Client: My target is a DUF6894 domain-containing protein from Methylobacterium. What chemical problem does its site pose for a nanobody?

Consultant: It mixes oily and charged surface. A helix and the neighbouring strands and loops present a hydrophobic patch bordered by arginines and aspartates, so a binder has to cover the patch while accommodating both kinds of charge. Every structure and binding effect I describe is a model prediction, not an experimental finding.

Client: Here is the target sequence: MPRYFIDLHDGSQPIHDEVGFDLPDLPAARAKVTRIMSAIARDMLPDVERQDYVACVRDGVGKVVYRARLSLAAEMVE

And here is the starting nanobody: QVQLQESGGGLEQAGDSLRLSCAASGLTDDANAMGWFRQAPGKEREFVAYINLLLNATYYTNSVKGRFTISRDNAKNTVYLQMNSLKPEDTAVYYCARGRLFLQQLLNEEGVYWGQGTQVTVSS

Backbone model:
């Protein structure tokens, strides 16, 4: 079973995956990224106008094979 | 209701090992982090270890790095704290905690569920 590594960046402290996940294929890795991004979206707080998260999937040789960005931009309207 | 049950506490001698378990019931999709905290008599509760349940991220307080290891068993919905090279200073009630996702949310006690605690005593 292939091994994929999923990193997460929020502009400050990145999470760098040195362990990996055994996943059957790239679609399974993309589905896991979607689940991670859904969890992040539930916890986004409206205390800043912009929030950005980037997930990168690396394959077994370290090549980035998939990237996803979750962005929130919010403002008070007078 | 989410409930957390710690087990595995006891009396040990300095240098020994002990493994704590935290079993969770009442599954929730919004609790994606687990941690261990401890409280010695007359002291404030302090952070020990953290594990992210969606990403491969763990963190430890400095006094336990290299001695304690946090791990998970998704099939049993259980998180473990392997405590090696125990010291008398590790004596405390150990609490497992379930938080949202990130370490800072757990440290700020944002949306955290607590277990009842298990006593660990280490004699010299």
């Amino acid at each position: 079973m292939p091994r994929y590594f999923i990193d997460l960046h929020d502009g400050s402290q990145p999470i760098h995956d040195e362990v990996g996940f055994d996943l059957p294929d790239l679609p399974a890795a993309r589905a896991k990224v979607t689940r991670i991004m859904s969890a992040i979206a539930r916890d986004m707080l409206p205390d800043v106008e912009r929030q950005d998260y980037v997930a990168c999937v690396r394959d077994g040789v370290g090549k980035v094979v998939y990237r996803a960005r979750l962005s929130l931009a919010a403002e008070m309207v007078e | 209701q989410v409930q957390l049950q710690e087990s595995g506490g006891g009396l040990e001698q300095a240098g020994d090992s002990l493994r704590l378990s935290c079993a969770a019931s009442g599954l929730t999709d919004d609790a994606n982090a687990m941690g261990w905290f401890r409280q010695a008599p007359g002291k404030e509760r302090e952070f020990v270890a953290y594990i992210n349940l969606l990403l491969n991220a763990t963190y430890y307080t400095n006094s336990v790095k290299g001695r304690f290891t946090i791990s998970r068993d998704n099939a049993k919905n259980t998180v473990y704290l392997q405590m090696n090279s125990l010291k008398p200073e590790d004596t405390a009630v150990y609490y497992c905690a379930r938080g949202r996702l990130f370490l800072q949310q757990l440290l700020n006690e944002e949306g955290v569920y607590w277990g009842q605690g298990t006593q660990v005593t280490v004699s010299s």

With each chain numbered sequentially, rather than by an antibody scheme, how do they meet?

Consultant: In the binder's CDR2, L54 and L55 rest on target I36, A57 lies against target I15, and N56 hydrogen-bonds to the loop around target D17. In CDR3, L101 and F102 cover target I40, while R100 forms a salt bridge with target D43. Each step changes one binder residue and is compared with the reference, the best design so far.

Client: What does A31D in CDR1 do?

Consultant: It is predicted to bind better, and becomes the reference. Neither alanine nor aspartate holds a steady contact with the target, and binder R100 even loses its packing against target D43. Extra negative charge might suit the target's nearby arginines, but the contacts do not explain the gain.

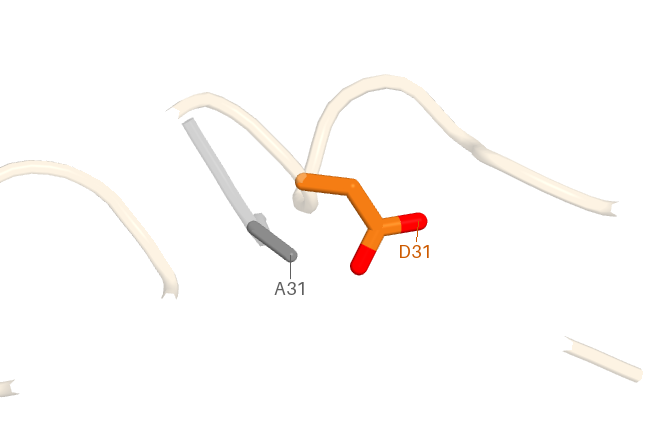
A31D, with no target residue near enough to draw; close-ups show the old side chain in gray, the new in orange and target residues in blue. Only one of the repeated predictions is pictured each time, with dashes for its possible hydrogen bonds; the text goes by what most predictions agree on, which may be fewer bonds.

Client: With D31 carried forward, how does G99L in CDR3 fare?

Consultant: Far inferior by the score. The glycine has no lasting contact with the target, yet leucine leaves the complex without a reliable pose. Perhaps the loop needs glycine's flexibility or small size.

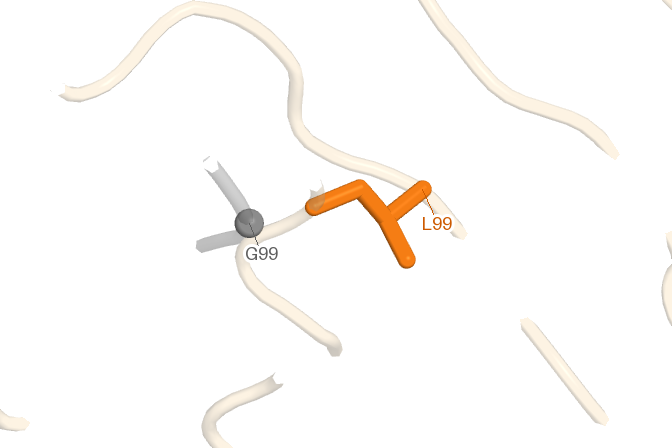
G99L, with no target residue within drawing range.

Client: And V112L, further along CDR3?

Consultant: That is predicted to bind much worse. The valine makes no steady target contact either, and with leucine the binder cannot be placed with confidence. Valine may support the loop's shape, though that is only an inference.

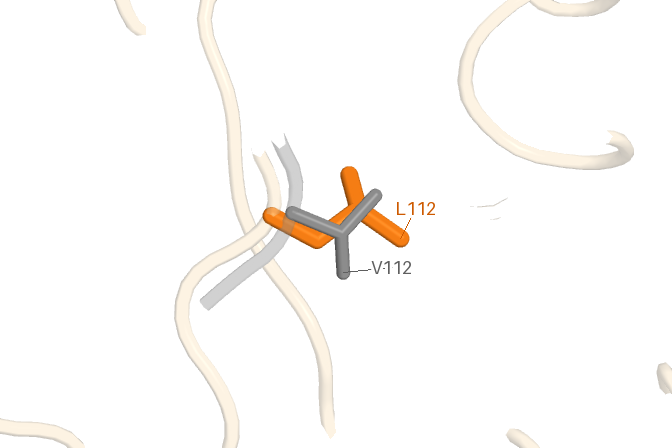
V112L, with the variant laid onto the earlier design's pose and no target residue close enough to show.

Client: What about N32S in CDR1?

Consultant: By the score, it is inferior. The asparagine grazes target R35, A39 and R42, and the shorter serine keeps no steady contact. Its neighbours rearrange: binder D30 trades its salt bridge from target R42 to R35, and D31 engages R42, while backbone hydrogen bonds from binder D29 to target R42 and binder L54 to target K32 disappear. The new pairings apparently do not cover the losses.

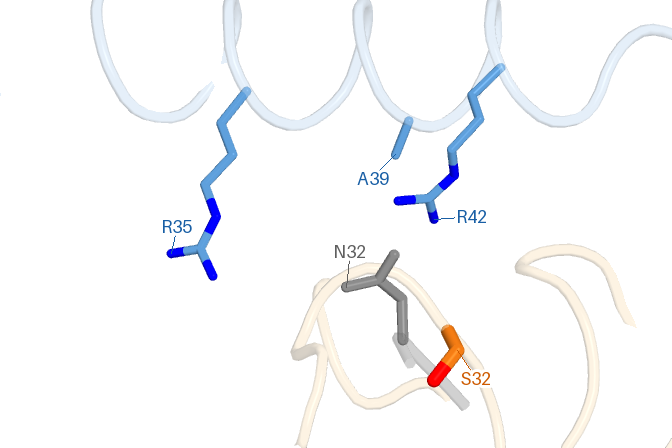
N32S beside target R35, A39 and R42.

Client: Does A57R in CDR2 change anything?

Consultant: It is predicted to bind far worse. Alanine sits against target I15, whereas arginine yields no trustworthy pose. A long, charged side chain may be hard to fit where a methyl group meets an oily one.

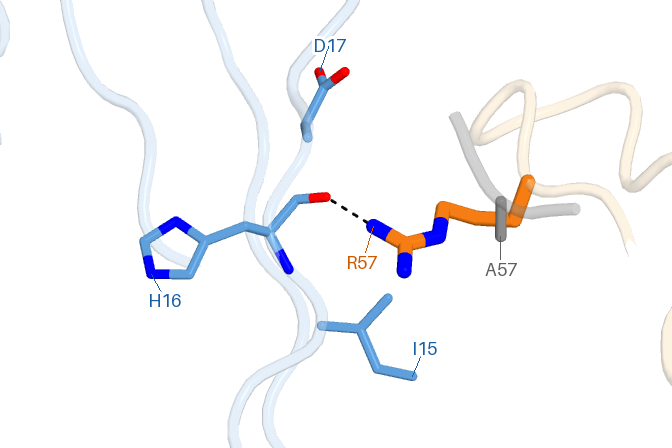
A57R near target I15, H16 and D17.

Client: How does Q105H in CDR3 compare?

Consultant: The reference is superior by the score. Glutamine hydrogen-bonds to target D43, while histidine only leans on it, and binder D29 loses its backbone bond to target R42. The flexible amide probably places a hydrogen-bond donor more easily than the ring can.

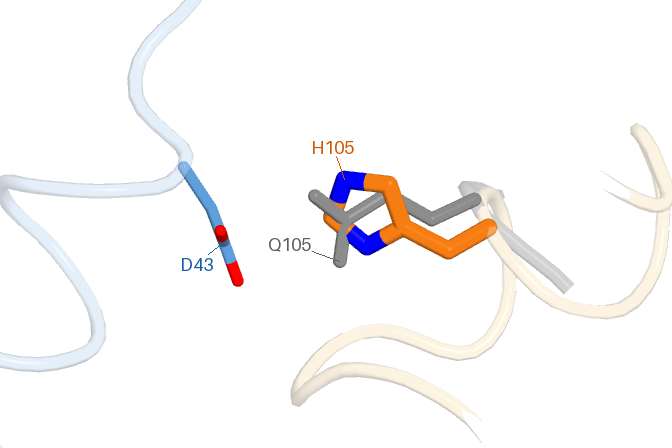
Q105H next to target D43.

Client: What happens with L54Q in CDR2?

Consultant: This change is far inferior by the score. Leucine packs against target I36 and makes a backbone hydrogen bond with target K32. With glutamine, no dependable pose emerges, plausibly because a polar amide is a poor partner for that hydrophobic face of the helix.

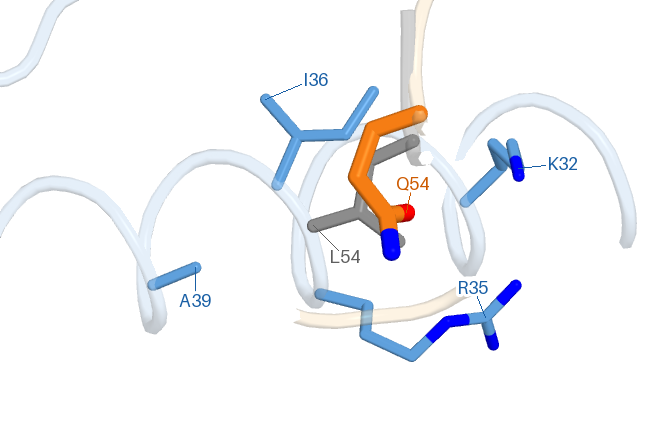
L54Q with target K32, R35, I36 and A39.

Client: And its neighbour, L55M?

Consultant: Methionine is predicted to bind worse. It keeps leucine's contacts with target L8, I15 and I36 and adds target I6, but binder N56 stops packing on target D17. Reaching further into the patch may come at the cost of disturbing the next residue.

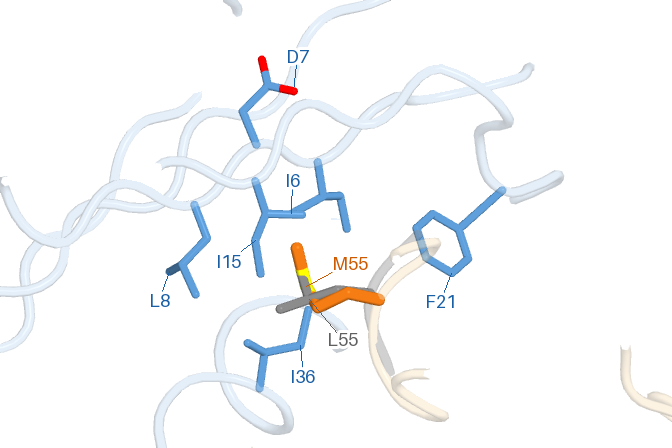
L55M among target I6, L8, I15, F21 and I36.

Client: Where does F102N in CDR3 come out?

Consultant: Well below the reference: it is predicted to bind much worse. The phenylalanine lies on target I40, and asparagine leaves the binder's placement uncertain. A small polar group presumably cannot replace the ring's hydrophobic cover.

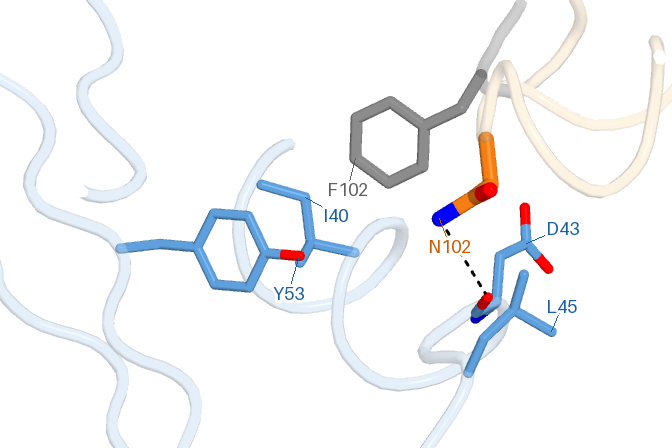
F102N near target I40, D43, L45 and Y53.

Client: What is the result for R100D in the same loop?

Consultant: It is inferior by the score, by a wide margin. Arginine forms a salt bridge with target D43, and the aspartate variant has no convincing pose. Reversing the charge would remove that attraction and could bring two carboxylates together.

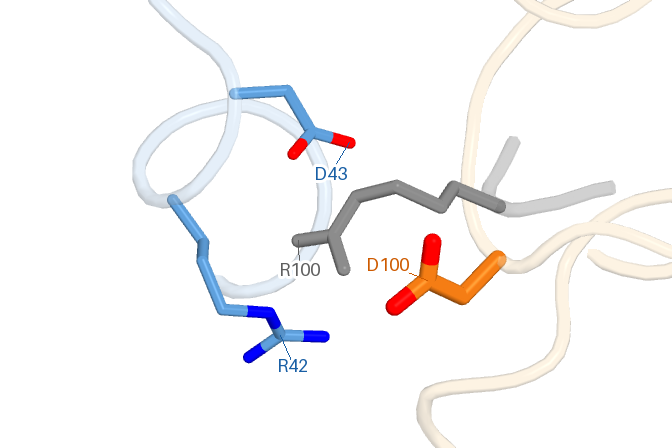
R100D, with the variant laid onto the earlier design's pose, beside target R42 and D43.

Client: Back in CDR2, how about L54I?

Consultant: Isoleucine is predicted to bind far worse. Where leucine meets target I36 and bonds through its backbone to target K32, its isomer gives no settled pose. Since glutamine also fares badly, the position seems to need leucine's shape as well as its oiliness; isoleucine branches closer to the backbone.

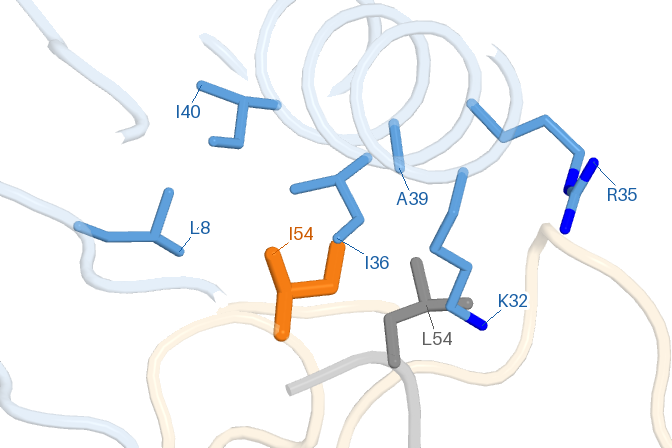
L54I with target L8, K32, R35, I36, A39 and I40.

Client: What does D29I in CDR1 do?

Consultant: By the score it is greatly inferior. Aspartate has a salt bridge to target R35 and a backbone bond to target R42; isoleucine holds neither, and the pose shifts. Binder D31 and N32 gain hydrogen bonds to R42, but D30 loses its salt bridge there and binder R98 brings a like charge close. Binder L54 and L55 also lose contacts with target K32 and L8, respectively. The acid may help position the whole binder.

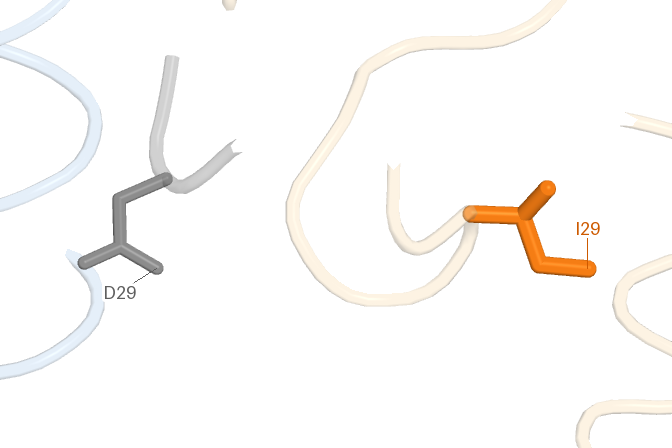
D29I, with the old binder laid onto the new pose and no target residue near enough to draw.

Client: And L101F in CDR3?

Consultant: Phenylalanine is predicted to bind better, so the reference now carries F101 along with D31. Leucine packs on target A39 and I40. Phenylalanine keeps both, extends to target L8, I36 and D43, and adds a backbone hydrogen bond with D43, against which binder R100 packs again. The larger ring appears to fill hydrophobic space that leucine leaves open.

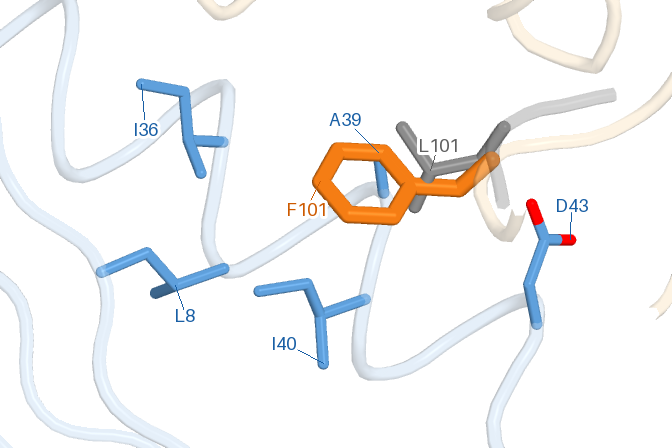
L101F among target L8, I36, A39, I40 and D43.

Client: How does A57R behave on this reference?

Consultant: Again it is predicted to bind much worse, though this time there is a pose to read. Arginine keeps alanine's contact with target I15 and adds a hydrogen bond to its backbone. However, binder N56 loses its hydrogen bond to target D17 and its packing on D17 and V19. The bulk seems to dislodge a more valuable neighbour.

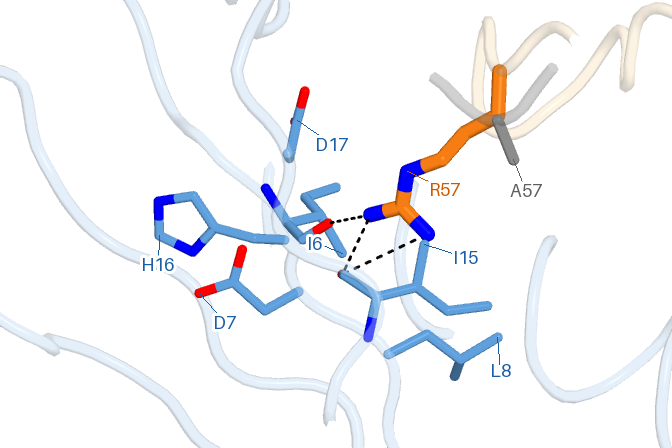
A57R with target I6, L8, I15, H16 and D17.

Client: And N32S on this reference?

Consultant: It is about level by the score, and the reference stays. Asparagine brushes target A39 and D43, serine brushes A39 and R42, and binder F102 picks up target M44. One light contact replaces another. The earlier penalty evidently depends on the surrounding design.

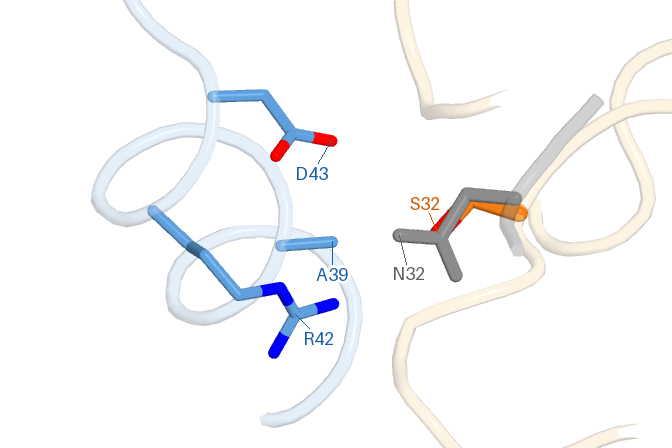
N32S near target A39, R42 and D43.

Client: What about F102L?

Consultant: Leucine is inferior by the score. Phenylalanine here packs on target I40, D43 and Y53, while leucine loses I40 and only skims the other two. Binder Q105 gains packing on D43 without making up the difference. Together with the asparagine result, this suggests the position wants a large hydrophobic ring.

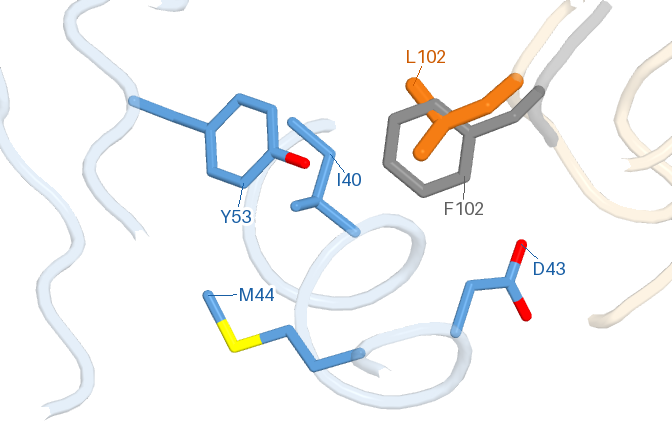
F102L beside target I40, D43, M44 and Y53.

Client: How does N56V in CDR2 fare?

Consultant: It is predicted to bind worse. Valine retains the packing on target D17, V19 and F21, but lacks asparagine's hydrogen bonds to D17 and the backbone of target G20. That points fairly directly to the value of the amide.

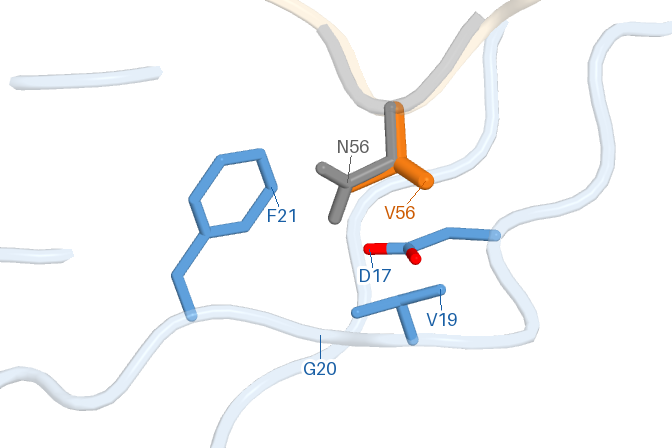
N56V against target D17, V19, G20 and F21.

Client: And N56D?

Consultant: The reference is far superior by the score. Aspartate loses both hydrogen bonds and packs only on target F21, while binder A57 lets go of target I15 and binder F101 of target I36. Like valine, it has no side-chain donor, and it probably also repels target D17, which would explain the larger penalty.

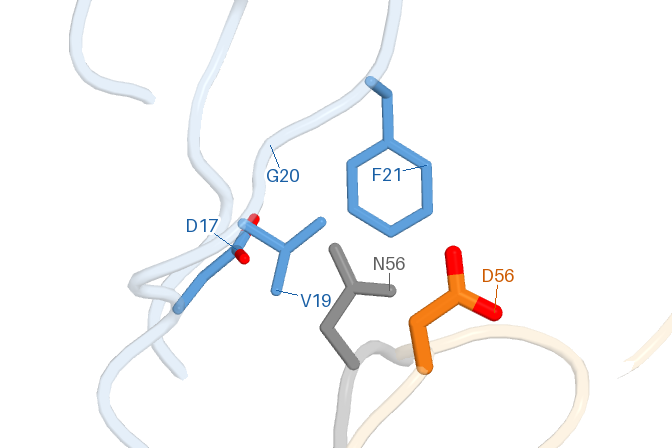
N56D with target D17, V19, G20 and F21.

Client: What does L55W do?

Consultant: Tryptophan is predicted to bind far worse. It keeps leucine's contacts with target L8 and I36, adds target I6, I15 and F21, and hydrogen-bonds to the backbone of I6. Yet binder A57 comes off I15. As with methionine, wider reach coincides with a neighbour losing its hold, though that alone hardly explains so large a drop.

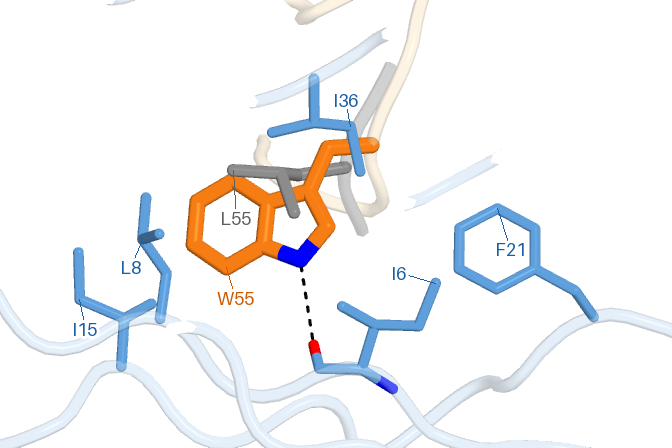
L55W among target I6, L8, I15, F21 and I36.

Client: Which design is best overall?

Consultant: The one carrying A31D and L101F. It is predicted to bind far better than the start, with moderate confidence in the modelled interface.

Its sequence is: QVQLQESGGGLEQAGDSLRLSCAASGLTDDDNAMGWFRQAPGKEREFVAYINLLLNATYYTNSVKGRFTISRDNAKNTVYLQMNSLKPEDTAVYYCARGRFFLQQLLNEEGVYWGQGTQVTVSS

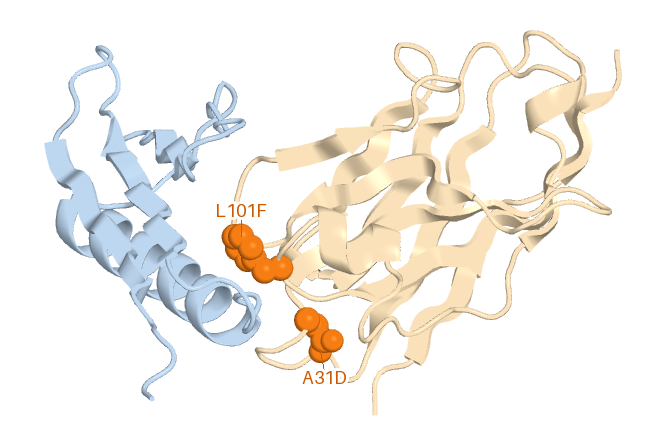
The whole final complex, with the target pale blue, the binder pale orange and side chains differing from the start as orange spheres.

Client: So what does this target want from a binder?

Consultant: The predictions favor a closely fitted hydrophobic centre: leucines at binder positions 54 and 55 and phenylalanines at 101 and 102, together covering target L8, I36, A39, I40 and Y53. Around it, they favor binder N56 donating hydrogen bonds to target D17 and G20, a small A57 against target I15, and R100 and Q105 facing target D43. CDR1 does best acidic, with D30 paired to target R42, D29 retained, and D31 helping for reasons the contacts leave open.

They disfavor negative charge at binder 56 or 100, polar replacements at 54 or 102, isoleucine at 54, and longer side chains at 55 or 57, even ones that add contacts. Binder G99 and V112 also look best left alone, although neither steadily touches the target.